Q: What is the target, and where does the binder sit?

A: It is a DUF1905 domain-containing protein from Sphingobacteriaceae. The site spans helices, strands and loops, mixing aromatic side chains with many basic ones. All structures and binding effects here are computed, not measured.

Q: Here is the target sequence: MICPNLEIEKFADKGEKTSWTYLFISQEIAHQLKPNYRKSFRVCGRIDDFSFGGMALVPMGEGNYILPLKKSILKAIKKQKGERVLLQIEEDVNYQLVIPDELRICLSDSAKAESEFFNRRESEQRYFVNWINTAKTDATKAKRIAQLIQAMELKFDFGQMIRYNRQKK

And the starting binder, a 79-residue minibinder: ESELIKFLKFMIKKFPADPDMVSVLEQMIEALEDSDGDADEDVMMSMIEDLQDVAKDYSPELYKNFMELKFKIQAYFDQ

Predicted starting complex, target first:
């Protein structure tokens, strides 16, 4: 757990819609969180009295990162650009993708689909799983699982799967 | 054509030399174009995370484009 005191920063407003608020996480701080790592990763902790988990650090080059602050966080801590916060931060090592039981069972029934799915990037696995989990009915969920299994057997990405199943309708 | 799809196409033109990014951006367009049930905000936000994972040239400008994309996704699904 690292506890830096940081200033709330904001990108310059060249387009009002692209102006955001963040904490700058220097390469020295990032190295202490996750040594010799340059990709996005998840962190947890506190900003003043506001607890957070599963938030992504966004790489900014040279081992530096930003922690974007949503408006809801700024409202909760009652602070804005230019003010300082006490950030308590560590890597969120418990942030893991949860494979739904129904999907896990179906994958286990096809070695080809299982191998293909788990060889995909974790971020790709995540949006397939989110797509299944956002189904509003059990029938739609079952249909999406079947579509995923077929897509893995055919070695389709998500877009190819959507297009393929659209053409069958 | 929605502002979200226009922005996705803009990003494809802006980063044509990053084929992994272009692939993910094209997949986002596919999810949006012909199915209300296949595109939802959580799926789109997860696909931005994949863009961040595959991007080869992380810069302040690329980060600004990812944040603008998140804003446009929120606006699209708040309609």

How does it respond to A31Y+P60K+A75K?

A: Binder A31, in helix 2, grazes target F158 and I162. In helix 4, P60 brushes target M60 and A75 has no steady contact. Predicted affinity is higher, and this mutant becomes the running best. Y31 lies against target W131, F158 and I162, plausibly filling hydrophobic space, though the lysines, which lack steady contacts, may contribute.

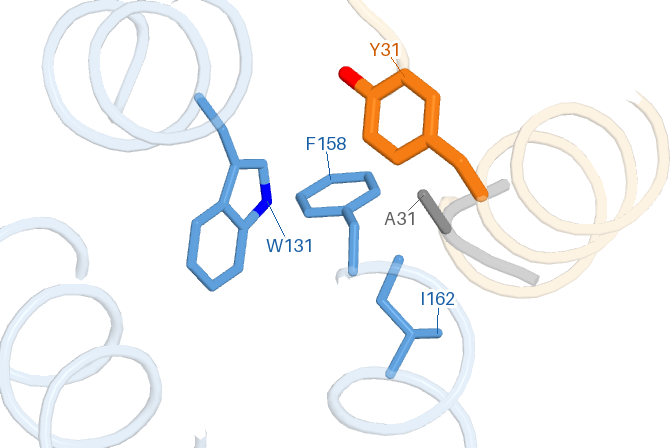
A31Y with target W131, F158 and I162, showing the old side chain in gray, the new in orange and target residues in blue. Each close-up shows one of several predicted models, with close polar atoms joined by dashes; only those that persist from model to model count as bonds in the text.

Q: What about Q27R+E49Q+Q74M?

A: Q27, in helix 2, hydrogen-bonds to target D157 and the backbone of F158 and G159. E49, in helix 3, pairs with target R42 and R126, while Q74, in helix 4, touches target T18. The mutant scores far below the running best. No reliable pose emerges, so lost polar bonds are only a possible cause.

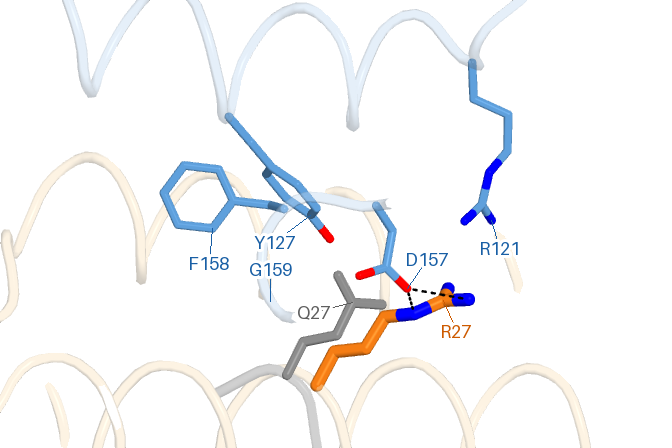
Q27R with target Y127, D157, F158 and G159.

Q: And Q27N+E30T+M67K?

A: Besides Q27, this changes E30, which forms salt bridges from helix 2 to target R163 and R166, and M67, which rests on target F11, W20 and I66 from helix 4. It is a poorer predicted binder. N27 loses the bond to target D157, T30 cannot form salt bridges, and K67 leaves the hydrophobic patch. Each could cost something.

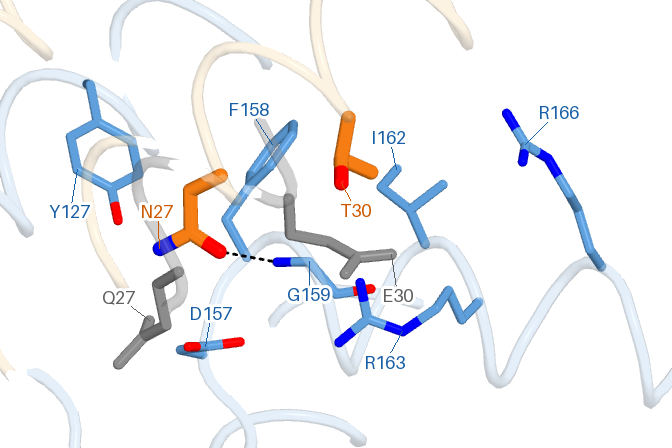
Q27N+E30T with target D157, F158, G159, R163 and R166.

Q: How does D40R+D53S+K75L fare?

A: Loop residue D40 touches target T134, D53 in helix 3 hydrogen-bonds to target S123, and K75 has no steady partner. The result is a predicted loss. Both contacts survive, though M67 slips off target F11. Removing acids near a basic surface may hurt, but the contacts explain little.

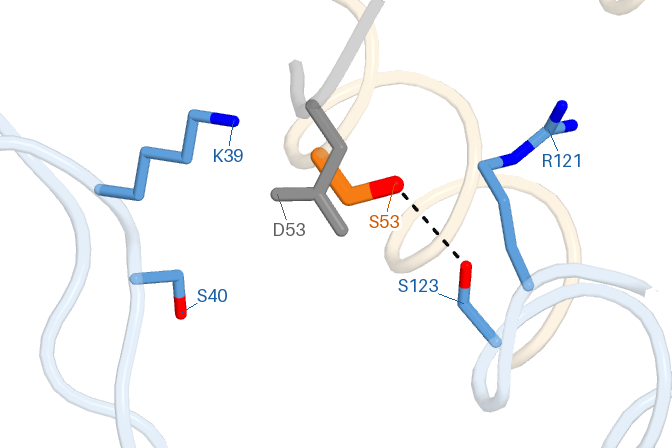
D53S with target K39, S40, R121 and S123.

Q: What of D53Q+K60R+K75R?

A: Of these, only D53 has a steady contact, with target S123. The combination is predicted to be neutral, so the running best stays. Q53 bonds to target K39 and S40 instead, perhaps an even trade, and the arginines only skim the target.

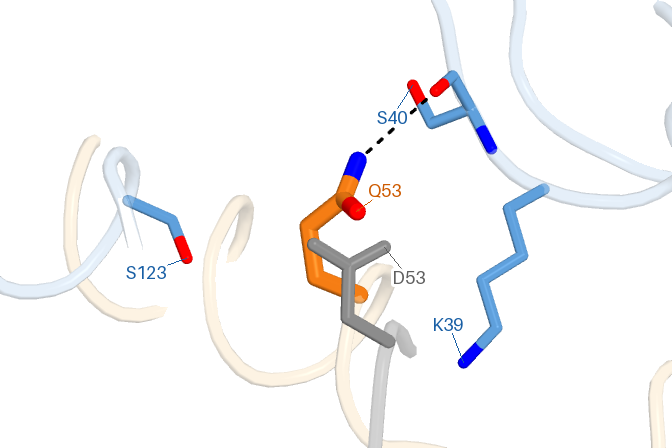
D53Q with target K39, S40 and S123.

Q: And D34W+M47I?

A: D34, in helix 2, touches target I162 and pairs with R166. M47, in helix 3, sits against target Y127 and F158. Predicted affinity is about unchanged. I47 keeps both aromatic neighbours, while W34 spreads across target I162, R163, R166 and Q167. That surface may offset the lost salt bridge and lost Q27 hydrogen bonds.

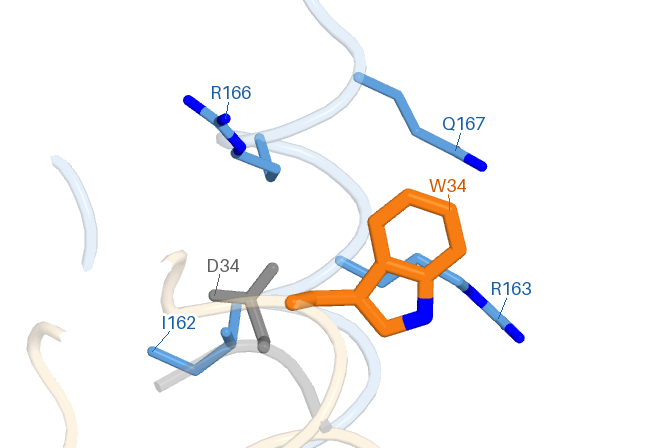
D34W with target I162, R163, R166 and Q167.

Q: What does M67W+E68Q do?

A: M67 lies on target F11, W20 and I66, while neighbouring E68 has no steady contact. The pair is predicted to be deleterious. W67 gains target M60 but loses F11, and Q68 stays unengaged. A flexible methionine may fit this patch better than a rigid ring.

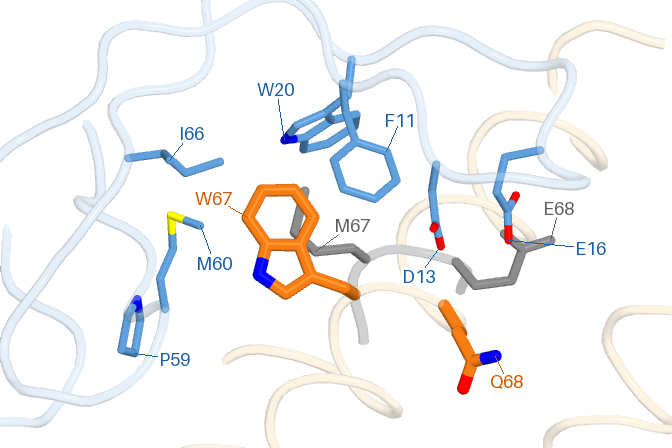
M67W+E68Q with target F11, W20, M60 and I66.

Q: How about D34F+D40Q+S46E?

A: D34 pairs with target R166, D40 touches target T134, and S46, in helix 3, meets target Y127 and hydrogen-bonds to N130. The mutant scores level with the running best. E46 adds a salt bridge to target R42, and binder D36 takes over the one to R166. Q27 loses its bond to target D157, so gains and losses may cancel.

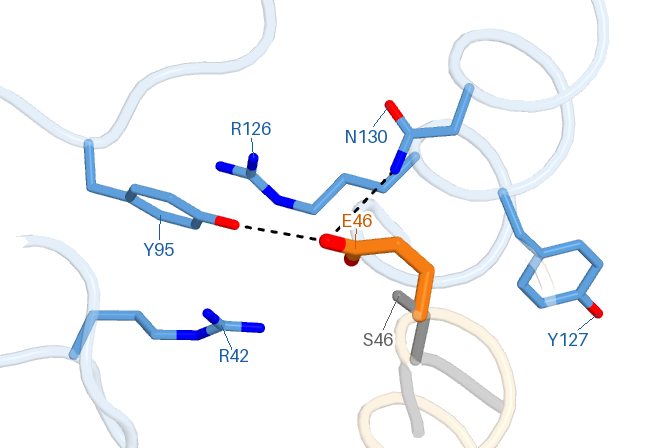
S46E with target R42, R126, Y127 and N130.

Q: And Y31A+L32A+K70R?

A: Y31 contacts target W131, F158 and I162, L32 has no steady partner, and K70, in helix 4, leans on target W20. This is predicted to be neutral and is not carried forward. A31 gives up most of the ring's contacts, while R70 adds target V58. Either these balance, or the tyrosine matters less than it appears to.

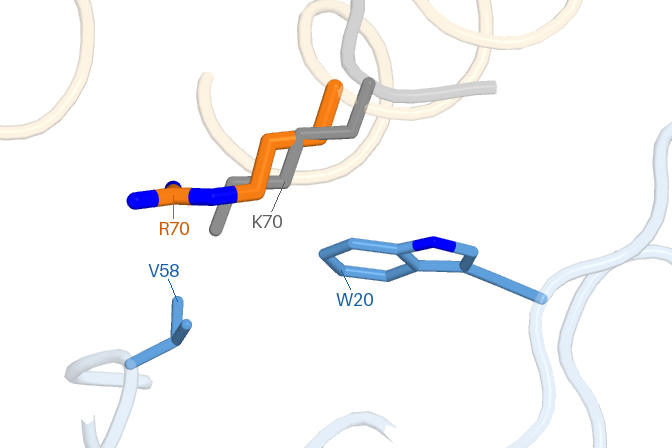
K70R with target W20 and V58.

Q: What happens with Q27R+S46R?

A: Q27 bonds to target D157 and the adjoining backbone, and S46 to target N130. Predicted affinity is far lower, and the binder cannot be placed reliably. Arginine may be too long for position 27, and at 46 it might be repelled by target R42 and R126.

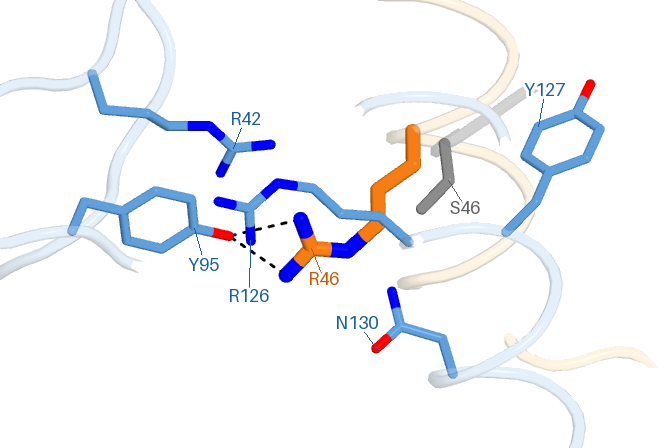
S46R with target R42, R126, Y127 and N130.

Q: And Q27Y+D53L+K70E?

A: These residues meet the target at D157 through G159, at S123 and at W20, respectively. The mutant is a much poorer predicted binder. With no trustworthy pose, the cause is uncertain, though a bulky tyrosine is unlikely to reproduce glutamine's hydrogen bonds.

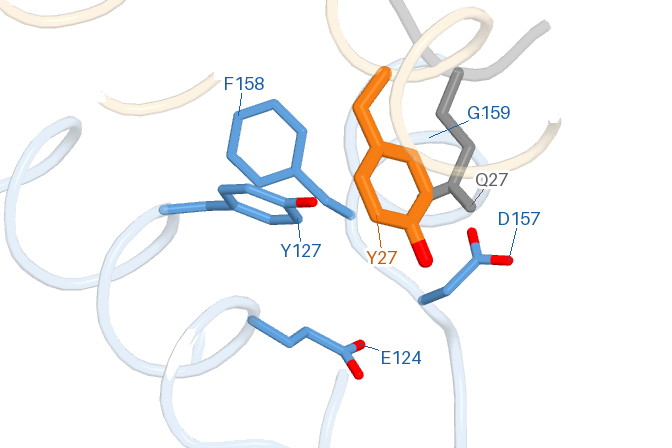
Q27Y with target Y127, D157, F158 and G159.

Q: How does K70R+D78N do?

A: K70 rests on target W20, and D78, near the end of helix 4, has no steady contact. This is a predicted gain and the new running best. R70 again touches both target W20 and V58, and binder F71 picks up target F11. Arginine's flat guanidinium group may suit the tryptophan, but N78, though unengaged, removes a charge and could share the credit.

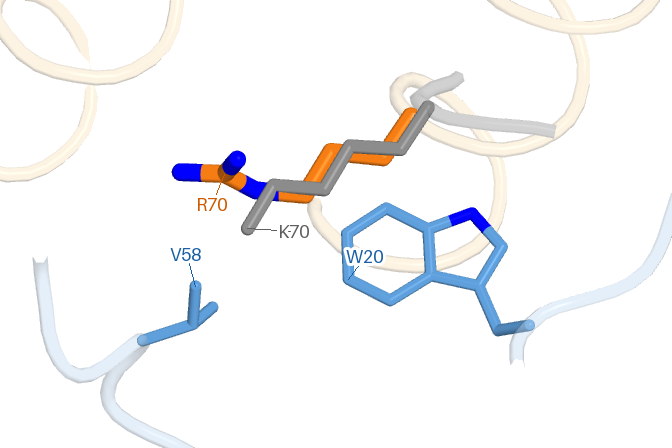
K70R with target W20 and V58.

Q: What about V24D+D50W?

A: V24, in helix 2, grazes target R121. D50, in helix 3, pairs with that arginine and hydrogen-bonds to target S123 and Y127. The predicted loss is large, with no dependable pose. Tryptophan may crowd this spot, or aspartate at 24 may disturb the binder's own core.

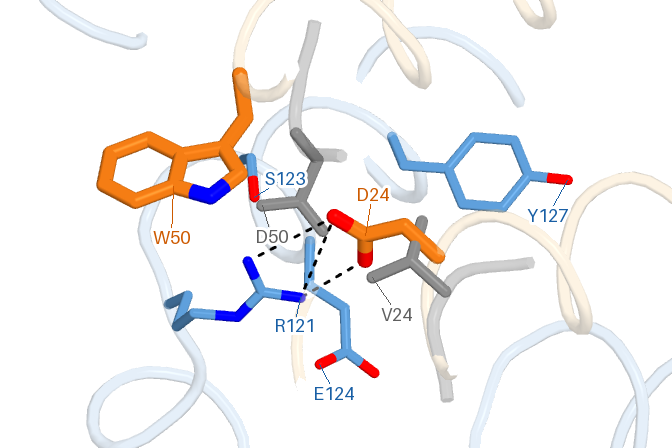
V24D+D50W with target R121, S123, E124 and Y127.

Q: And V43L+E49Q+R70M?

A: V43, in helix 3, touches target N130 and W131, E49 pairs with target R42 and R126, and R70 covers target W20 and V58. The mutant scores below the running best. L43 keeps its neighbours, but Q49 trades its salt bridges for a hydrogen bond to target S40, and M70 swaps target V58 for P68. The lost charge pairing is a plausible cause.

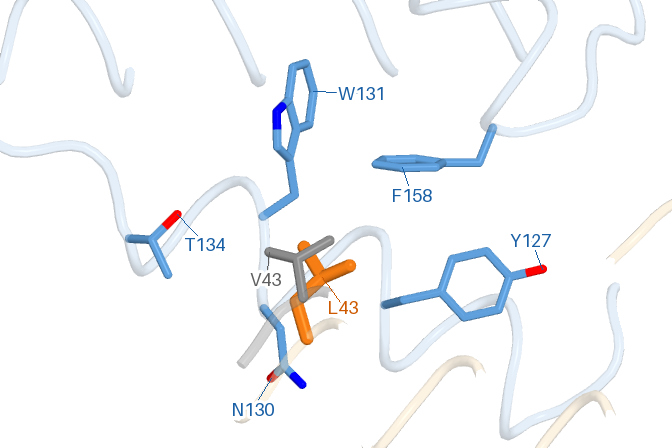
V43L with target N130 and W131.

Q: What comes of Q27K+D38E?

A: Q27 now hydrogen-bonds to target Y127 as well as D157 and the nearby backbone. Loop residue D38 pairs with target K136. The combination is predicted to be strongly deleterious. K27 hardly reaches target D157, and E38 loses the salt bridge. Geometry seems to matter here, since suitable charges preserve neither interaction.

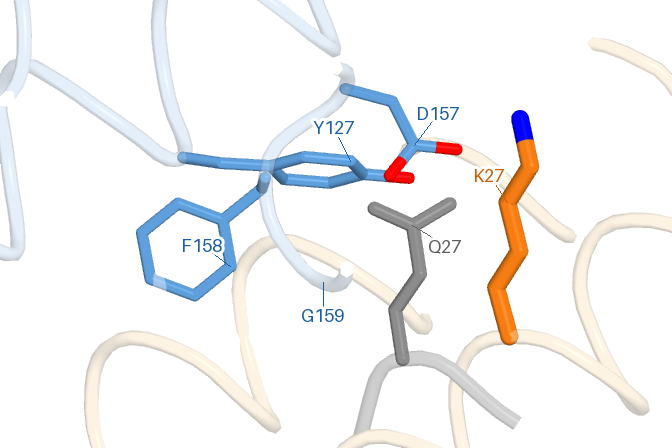
Q27K with target Y127, D157, F158 and G159.

Q: And E30Q+M47A?

A: E30 pairs with target R163 and R166, and M47 lies against target Y127 and F158. Predicted affinity is much lower. Q30 forms no salt bridges, A47 falls short of target F158, and Q27 loses much of its hydrogen bonding. The neighbouring contacts may depend on one another.

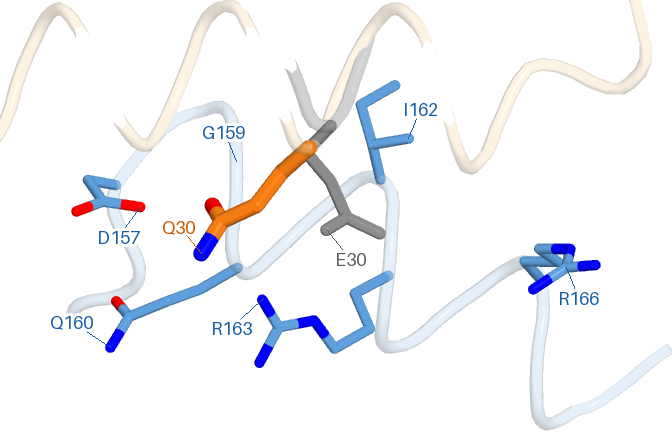
E30Q with target G159, I162, R163 and R166.

Q: How about D50H+Y58L+Q74H?

A: D50 bonds to target R121, S123 and Y127, loop residue Y58 brushes target R38 and K39, and Q74 touches target T18. This is a better predicted binder and becomes the running best. H50 nestles among target R121, S123, E124 and Y127, keeping the S123 bond, while binder D53 gains a salt bridge to target K39. H74 meets target W20 and bonds to the S19 backbone, and L58 has no steady contact. Compact polar rings may suit both spots, though neither is tested alone.

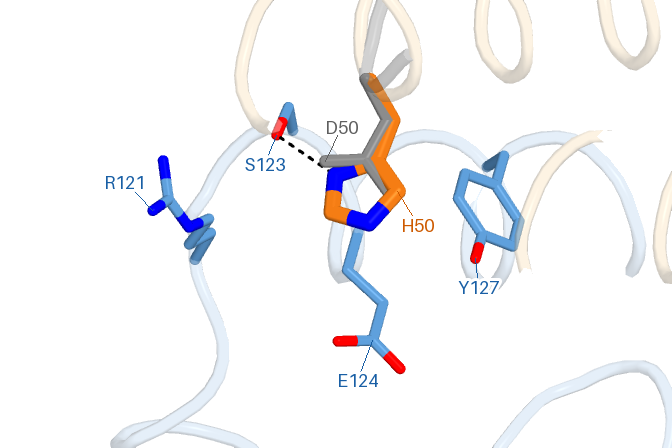
D50H with target R121, S123, E124 and Y127.

Q: And E49N+D53Q?

A: E49 pairs with target R42 and R126. D53 now pairs with target K39 and R121 and still bonds to S123. The mutant scores far below the running best. N49 makes only glancing contact, and Q53 shifts toward target K39 and S40, leaving neither with a salt bridge. D53Q may have been tolerated earlier because D53 then had no salt bridges to lose.

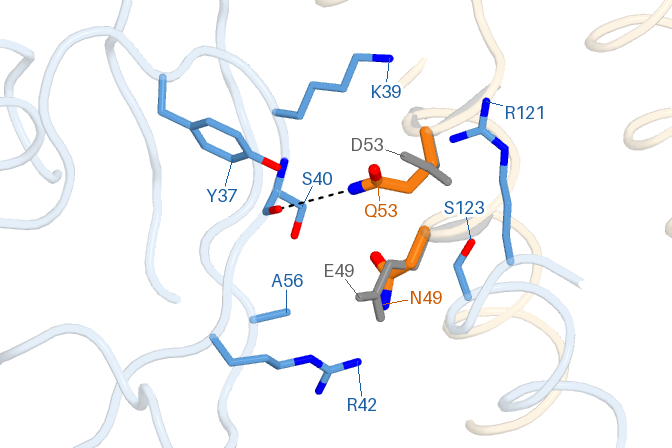
E49N+D53Q with target K39, S40, R42, R121 and S123.

Q: Which design is best overall?

A: The one carrying A31Y+P60K+A75K, K70R+D78N and D50H+Y58L+Q74H. It is a far better predicted binder than the start, with a confidently modelled interface.

Its sequence is: ESELIKFLKFMIKKFPADPDMVSVLEQMIEYLEDSDGDADEDVMMSMIEHLQDVAKDLSKELYKNFMELRFKIHKYFNQ

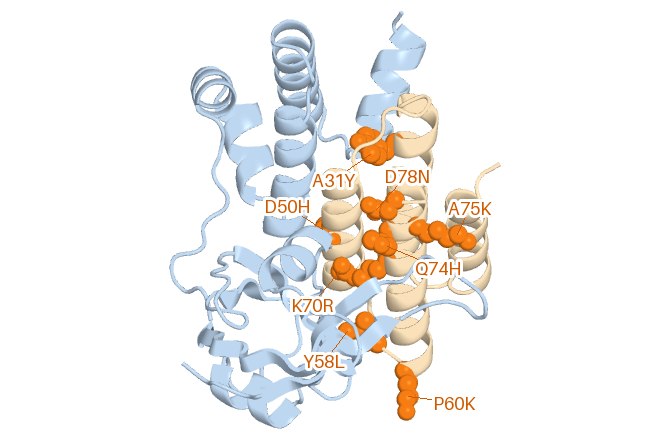
The final complex, with the target pale blue, the binder pale orange and side chains that differ from the start as orange spheres.

Q: What does this target want from a binder?

A: With the caveat that mutations always come in groups, the predictions favor glutamine at binder position 27, bonding to target Y127 and D157. They favor acids facing the target's basic residues: E30 near R166, E49 near R42 and R126, and, once position 50 is histidine, D53 near K39 and R121.

Position 47 suits a sizeable hydrophobic side chain against target Y127 and F158, and position 67 suits methionine on target F11, W20 and I66. Binder Y31, H50, R70 and H74 all arrive in predicted gains, while position 34 tolerates aromatics.

The predictions argue against replacing Q27, neutralizing E30 or E49, shrinking M47 to alanine, and putting lysine or tryptophan at 67. They also counsel caution with tryptophan at 50 and arginine at 46.